A glutamate on one of the target's helices meets an arginine and a pair of tyrosines from the binder, forming a charged focus beside a hydrophobic patch. The target is an antitoxin Xre/MbcA/ParS-like toxin-binding domain-containing protein from Gammaproteobacteria, and the binder is a nanobody. All structures and binding effects here come from computation, not measurement.

Target sequence: MEIEMAISDTPPEHIVQSALLQNKAESAVGLKIACRIIQQWGASADQIEQILNLPYDLCQEAIEMAEVSLQPDQLHRIALVLDIHASLRSLFMNPDNVKGFITMQNYNAFFAGQTPLELLASGDMDELIRLKEHLSGLLIS

Starting nanobody: QVQLQESGGGLVQAGGSLRLSCAVSGIVEGISRIYWYRQAPGKQRELVAIIYSGGTILYADSAKGRFTISRDNTKNTVYLQMDNLKPEDTAVYYCNAVRGGVHYWGQGTQVTVSS

Modelled complex:
């Protein structure tokens, strides 16, 4: 059965992390959705591993699993991916334009010629947080 | 290159508990994950649980809330703690390790749960 994040609503970061930590079934759902999102962005296996700080094979193996026990860092990264995706879907009415944005070099000062995907795949938690905050700012402005 | 030996199976009453062990020997460095599978007579082998070298654990629906996978790196052993056992848990339990993309299997240990 396909699971869609509830009409792109994304709970506050601390609530998502707490729920995922205390509910291994919710963690399995969150992981599956995050893996699908990053794959739809066009990320390679190596990029997925850097974004989520977990082995790529875990994305495939989680599909049929009911529960997963993840580290707090991994849960935080999943929450950030869900938040970033929700923001991108709010900025781009056509879902195909999300992938276009994510994969194209961007000379805006924030991206400095990197693709947003390259920034996300640095493996650095601070970069995910920076992007989330940047996109939140665009939505308000 | 990787050798696995399961132990701890046996006959147990419904509602009881068993702890299975998977002793890993040979070249253990580079094992990315270890699985527990089970196969009941006349049925397909099914995945029960996975533990990744980085510590991530996954459980199938059949194991949810009753089984716990863990490891002791000092003994190169992975455990499956099985609680509240039911007759449908009767099966041969196998561990499997992945190293360099290659799967290595143990010989299995019989678990029999009587009603």
């Amino acid at each position: 059965m396909e699971i869609e994040m509830a009409i792109s609503d994304t709970p506050p970061e601390h609530i998502v992390q707490s729920a995922l930590l205390q509910n291994k079934a919710e963690s399995a759902v969150g992981l599956k959705i995050a893996c699908r999102i990053i794959q739809q962005w066009g990320a390679s296996a190596d990029q997925i591993e850097q974004i989520l700080n977990l082995p790529y094979d875990l994305c495939q193996e989680a599909i049929e699993m009911a529960e997963v026990s993840l580290q707090p860092d991994q849960l935080h990264r999943i929450a950030l991916v869900l938040d970033i995706h929700a923001s991108l879907r709010s900025l781009f009415m056509n879902p195909d334009n999300v992938k276009g944005f994510i994969t194209m070099q961007n000379y805006n000062a924030f991206f400095a010629g990197q693709t947003p995907l390259e920034l996300l795949a640095s493996g650095d938690m601070d970069e995910l947080i920076r992007l989330k905050e940047h996109l939140s700012g665009l939505l308000i402005s | 290159q990787v050798q696995l030996q399961e132990s701890g199976g046996g006959l147990v009453q419904a509602g009881g508990s068993l702890r299975l062990s998977c002793a890993v020997s040979g070249i253990v460095e580079g094992i990315s994950r270890i699985y527990w599978y089970r196969q009941a007579p006349g049925k397909q082998r099914e995945l029960v649980a996975i533990i990744y070298s980085g510590g991530t654990i996954l459980y199938a629906d059949s194991a949810k809330g009753r089984f716990t996978i863990s490891r002791d790196n000092t003994k190169n052993t992975v455990y499956l703690q099985m609680d509240n056992l039911k007759p449908e848990d009767t099966a041969v339990y196998y561990c499997n390790a992945v190293r360099g993309g290659v799967h290595y299997w143990g010989q299995g240990t019989q678990v029999t749960v009587s009603s």

Numbering is sequential along each chain, without an antibody scheme. That glutamate is target Glu61, engaged by binder Arg33 and Tyr35 in CDR1 and Tyr52 in CDR2. CDR2 also covers target Leu58 and Met65 and pairs with the target strand from Ala66 to Ser69. Each round mutates the parent sequence, meaning the best nanobody so far, and is compared with it.

## Round 1: positions 56 and 58

Thr56Val with Leu58Trp sharply reduces predicted binding. In the parent, Thr56 touches target Leu58, while binder Leu58 nestles among target Leu58, Ala62, Met65 and Val68. The variant has no reliable placement, perhaps because tryptophan overfills that patch.

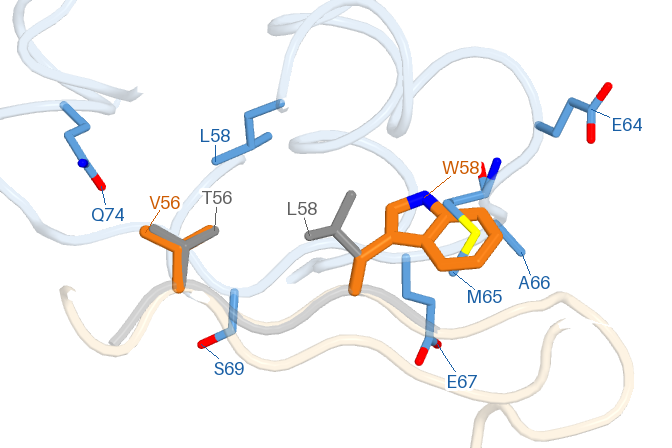
Leu58Trp and Thr56Val overlaid on the earlier pose, with old side chains gray, new ones orange, and target residues, including Leu58 and Met65, blue. Throughout, dashed lines are the polar contacts of just the one model drawn; only those that persist from model to model count as bonds in the text.

## Round 2: positions 35 and 59

With Tyr35Ser and Tyr59Val, predicted affinity is much lower, and no convincing complex forms. Serine is probably too short to keep Tyr35's hydrogen bond to target Glu61, and valine offers target Glu67 less surface than Tyr59 does.

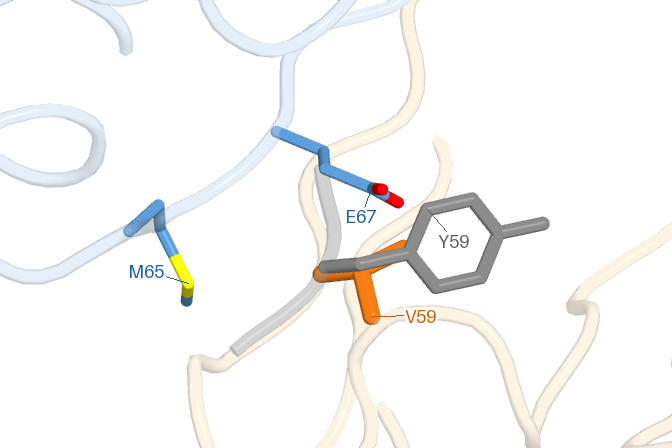
Tyr59Val beside target Met65 and Glu67.

## Round 3: position 54

Gly54Asn, in CDR2, is predicted to destabilize the complex severely. The glycine has no lasting target contact and the variant cannot be placed reliably, so contacts do not explain the loss.

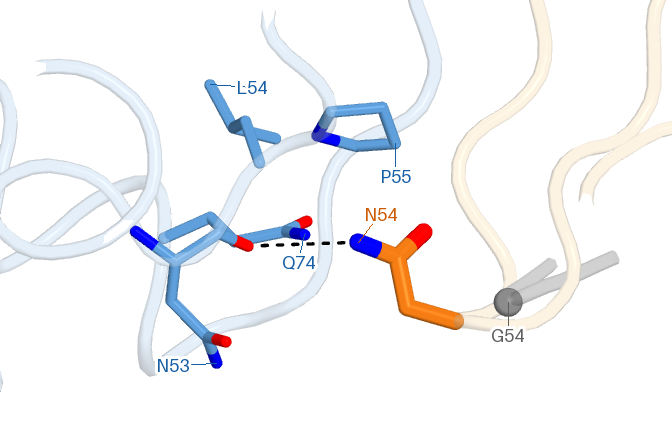
Gly54Asn near target Asn53, Leu54, Pro55 and Gln74.

## Round 4: positions 58 and 59

Leu58Lys plus Tyr59Val underperforms badly in silico, leaving the binding mode uncertain. Lysine would bring a charge into leucine's hydrophobic seat, where shedding water is costly, though losing the ring against target Glu67 may also matter.

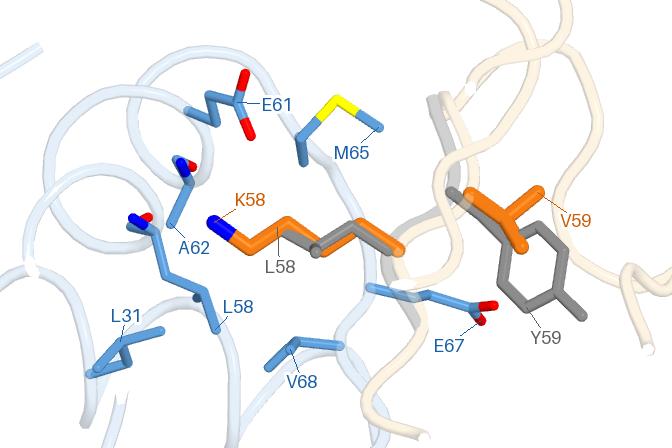
Leu58Lys and Tyr59Val on the earlier pose, with target Leu58, Met65, Glu67 and Val68.

## Round 5: positions 50 and 57

After Ile50Arg and Ile57Tyr, the modelled interface deteriorates greatly and loses any clear geometry. Ile50 rests against target Glu61 and Met65, where arginine may be too long despite its complementary charge. Ile57 bonds to target Ser69 through the backbone, so tyrosine's effect is harder to infer.

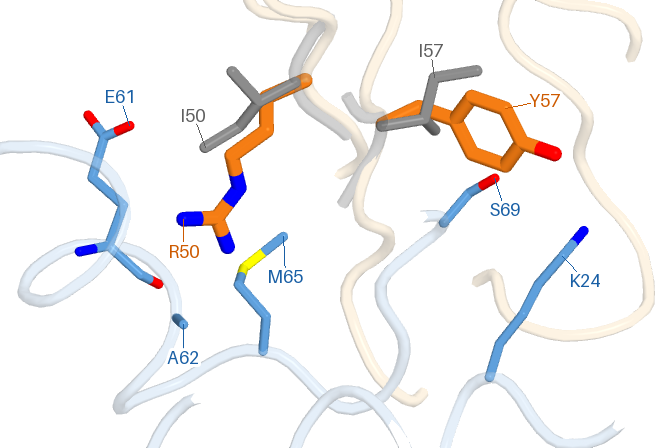
Ile50Arg and Ile57Tyr on the earlier pose, with target Glu61, Met65 and Ser69.

## Round 6: positions 56 and 58

Thr56Tyr and Leu58Trp give far lower predicted affinity, with no dependable arrangement over target Leu58 and Met65. The tryptophan shared with round 1 suggests crowding, although it is not tested alone.

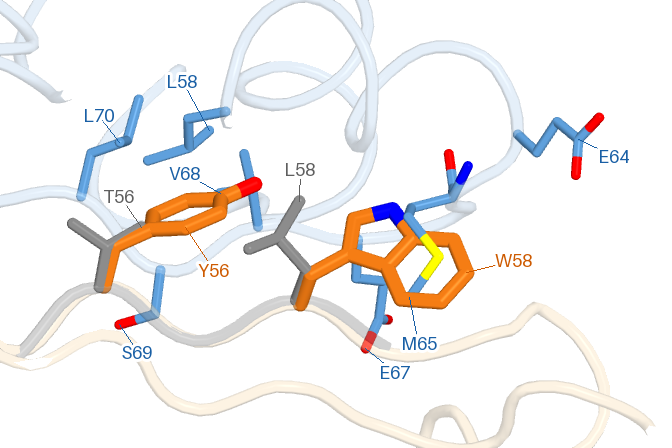
Thr56Tyr and Leu58Trp on the earlier pose, with target Leu58, Met65 and Leu70.

## Round 7: positions 56 and 59

For Thr56Leu with Tyr59Lys, predicted binding is strongly reduced, and the complex is poorly defined. Lysine might seem suited to target Glu67, but it cannot reproduce tyrosine's flat packing surface. The replacement of Thr56 beside target Leu58 could also contribute.

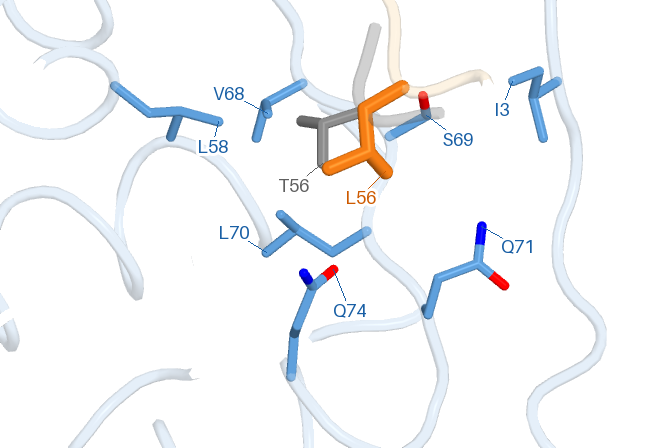
Thr56Leu near target Leu58, Leu70 and Gln74.

## Round 8: positions 35 and 52

Tyr35Asn and Tyr52Asn are predicted to destabilize the complex greatly. Both tyrosines hydrogen-bond to target Glu61, and Tyr52 also lies against target Pro55 and Leu58, bonding to the latter's backbone. No trustworthy structure emerges, plausibly because asparagine keeps the polarity but lacks the reach.

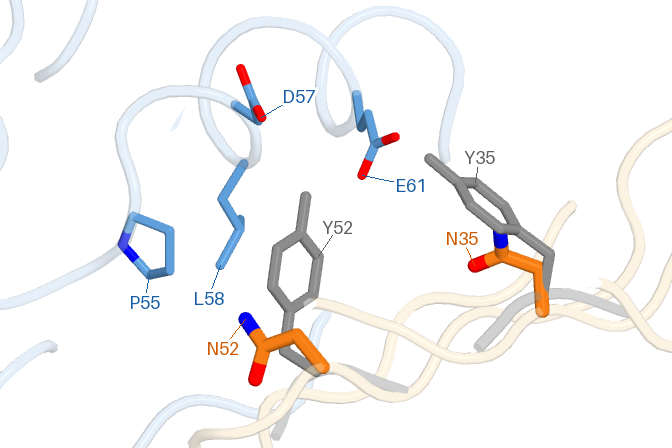
Tyr52Asn and Tyr35Asn on the earlier pose, with target Pro55, Leu58 and Glu61.

## Round 9: positions 56 and 58

Thr56Leu with Leu58Glu underperforms by a wide margin in silico and finds no settled orientation. Like lysine earlier, glutamate probably suits the nonpolar surface around target Ala62 and Val68 poorly.

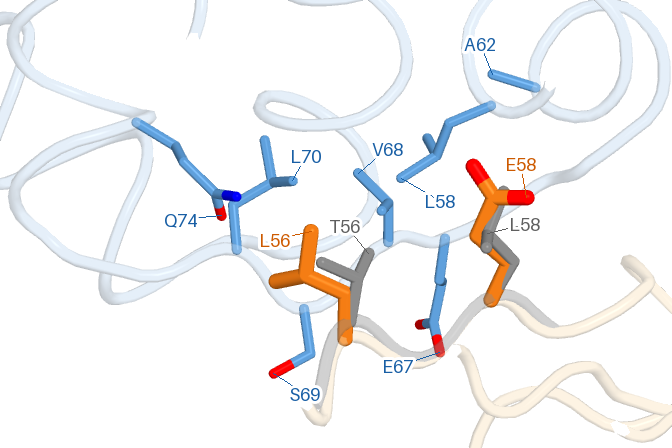
Leu58Glu and Thr56Leu on the earlier pose, with target Leu58, Ala62 and Val68.

## Round 10: positions 50 and 56

Ile50Leu and Thr56Ile lower predicted affinity. Ile56 retains target Leu58 and adds Leu70, whereas Leu50 retains target Met65 but loses Glu61. Simply moving a branch at position 50 may cost more than the added contact returns.

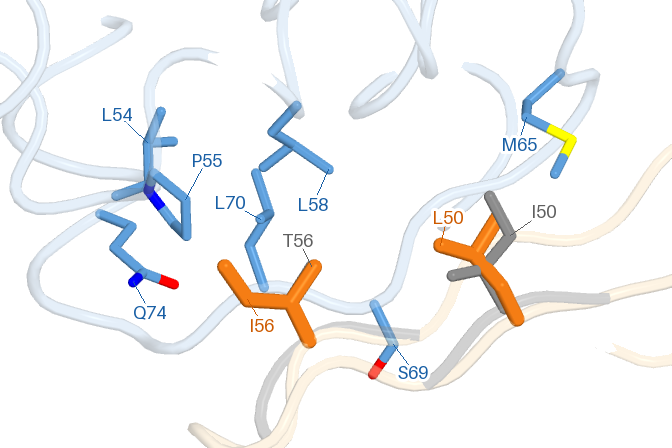
Thr56Ile and Ile50Leu with target Leu58, Met65 and Leu70.

## Round 11: position 55

With Gly55Val, the modelled interface deteriorates. Glycine only grazes target Ser69, valine makes no consistent contact, and the nanobody sits differently. The CDR2 turn may depend on glycine's backbone freedom.

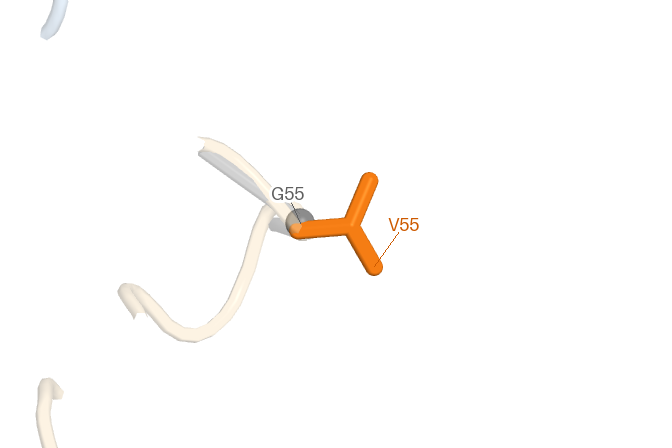
Gly55Val, with the old binder overlaid on the new pose and no target residue close enough to draw.

## Round 12: positions 52 and 55

Tyr52Ser plus Gly55Asp reduces predicted binding drastically, leaving no credible bound model. Serine presumably cannot span target Pro55, Leu58 and Glu61 as tyrosine does, and replacing Gly55 may compound the damage.

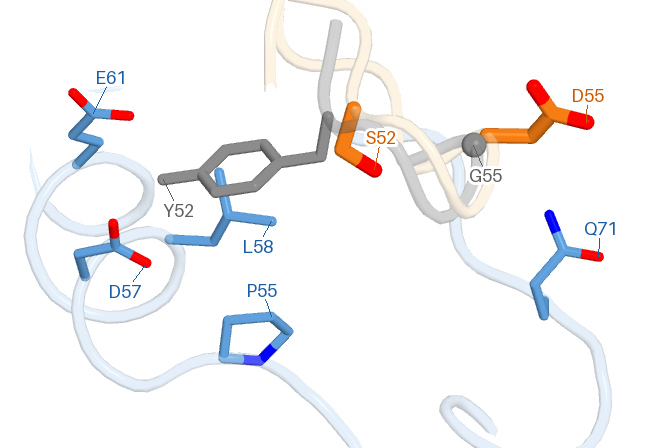
Tyr52Ser and Gly55Asp with target Pro55, Leu58, Glu61 and Gln71.

## Round 13: position 59

Tyr59Trp improves predicted binding. Backbone hydrogen bonds to target Ala66 and Glu67 persist, while packing extends from target Glu67 to Lys24, Val68 and Ser69. The broader ring appears to cover the strand more fully, and binder Arg33 also gains packing against target Glu61. This variant becomes the parent sequence.

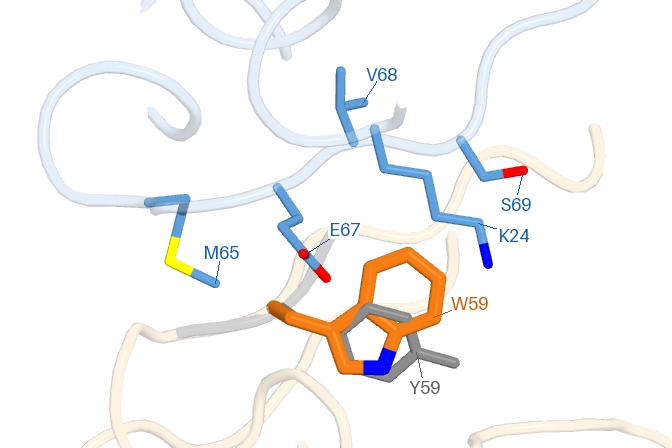
Tyr59Trp with target Lys24, Glu67, Val68 and Ser69.

## Round 14: positions 35 and 50

With Tyr35Phe and Ile50Thr, predicted affinity is far lower. Phe35 still touches target Glu61 but lacks the hydroxyl to bond with it. Thr50 loses target Glu61 and only brushes Met65. Either loss could be responsible.

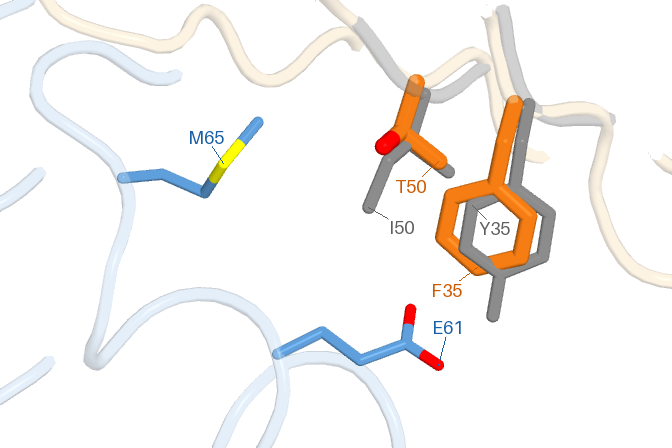
Ile50Thr and Tyr35Phe with target Glu61 and Met65.

## Round 15: positions 52 and 59

Tyr52Thr with Trp59Leu underperforms heavily in silico, and its placement is unresolved. The pair removes aromatic rings from both the target's Pro55 to Glu61 stretch and its strand, surfaces that smaller side chains probably cannot cover.

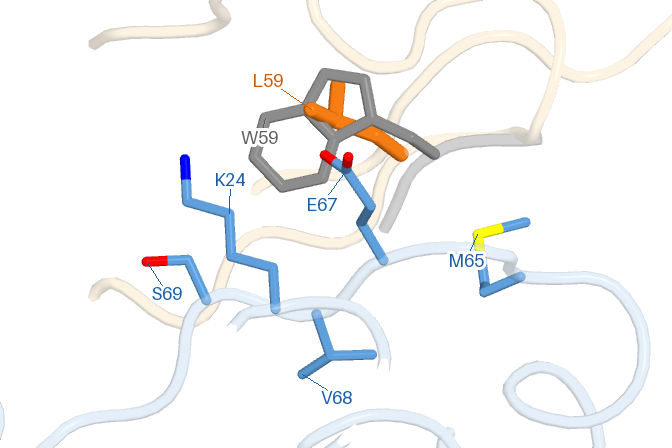
Trp59Leu with target Lys24, Glu67, Val68 and Ser69.

## Round 16: positions 35 and 57

Tyr35Arg and Ile57Met are predicted to stabilize the complex. Arg35 replaces tyrosine's hydrogen bond and packing with a salt bridge to target Glu61. Met57 keeps the backbone bond to target Ser69 and now also lies against that residue. Charge pairing and added packing may both help, and both mutations enter the parent sequence.

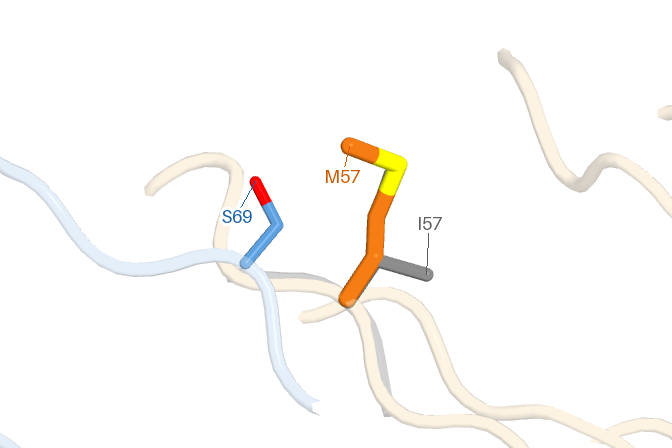
Ile57Met beside target Ser69.

## Round 17: positions 54 and 56

With Gly54Met and Thr56Trp, the modelled interface improves. Where threonine meets only target Leu58, Trp56 also reaches target Leu54, Pro55, Leu70, Gln71 and Gln74, hydrogen-bonding to both glutamines. A large ring with a polar NH seems well matched to this mixed surface.

Position 54, previously without a lasting contact, now makes a backbone hydrogen bond to target Gln71, and binder Leu58 gains contact with target Glu61. The mutations' contributions cannot be separated, and both are carried forward.

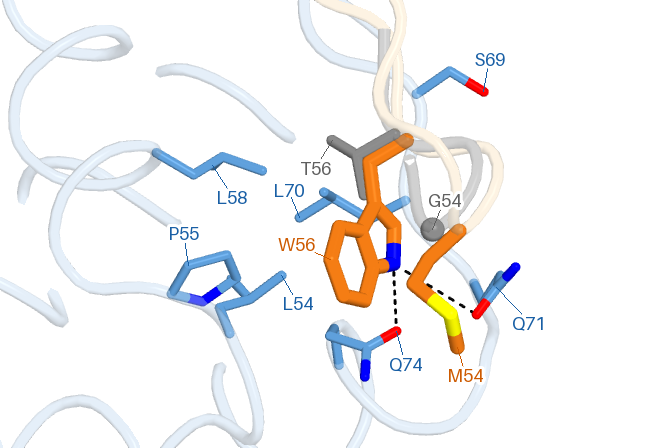
Thr56Trp and Gly54Met with target Pro55, Leu58, Leu70, Gln71 and Gln74.

## Round 18: position 50

Ile50Tyr greatly reduces predicted binding, and no reliable complex results. The space that isoleucine fills against target Glu61 and Met65 is probably too tight for an aromatic ring.

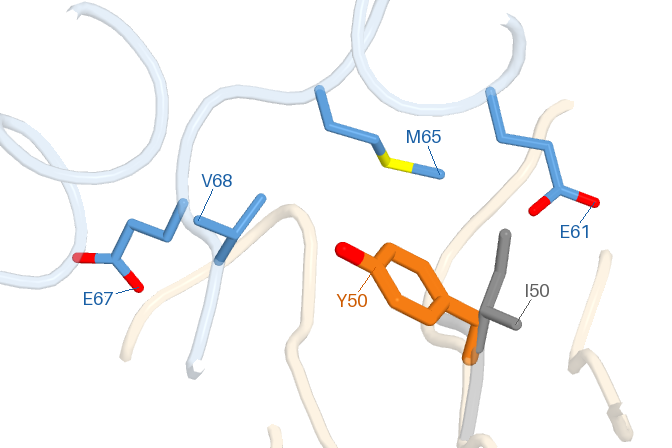
Ile50Tyr on the earlier pose, with target Glu61, Met65, Glu67 and Val68.

## What this target wants

The best design, from round 17, carries Tyr35Arg, Gly54Met, Thr56Trp, Ile57Met and Tyr59Trp. It far outperforms the start in silico, with a confidently modelled interface.

Final nanobody: QVQLQESGGGLVQAGGSLRLSCAVSGIVEGISRIRWYRQAPGKQRELVAIIYSMGWMLWADSAKGRFTISRDNTKNTVYLQMDNLKPEDTAVYYCNAVRGGVHYWGQGTQVTVSS

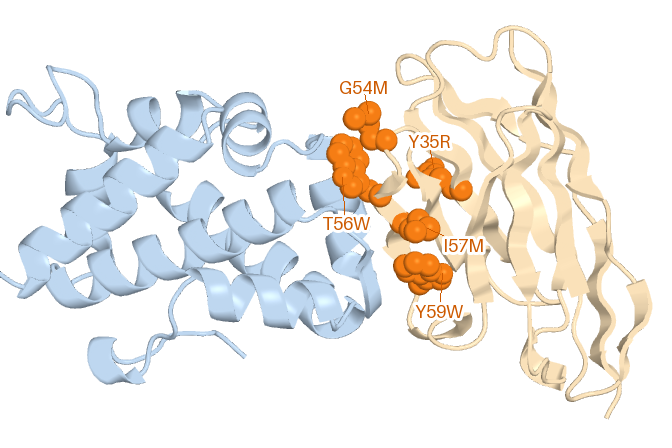
The whole final complex, with the target pale blue, the binder pale orange and side chains that differ from the start as orange spheres.

The predictions favor long hydrogen-bond donors and positive charge around target Glu61. Binder Arg33, Arg35 and Tyr52 supply these, with Arg33 also pairing with target Asp57. Around target Met65, they favor medium aliphatic side chains, namely binder Ile50 and Leu58, alongside framework Leu47.

Along the target strand, the preferred design keeps backbone pairing through binder Met57 and Trp59, flanked by framework Asp61 and Lys64. Tryptophan is favored at position 59, the only gain isolated by a single mutation, and at 56 when accompanied by Met54.

The predictions argue against replacing binder Gly55, against asparagine at 54, and against bulk at 50. They also disfavor short side chains at 35 and 52, nonaromatic ones at 59, and charge or tryptophan at 58, although that evidence comes from paired mutations.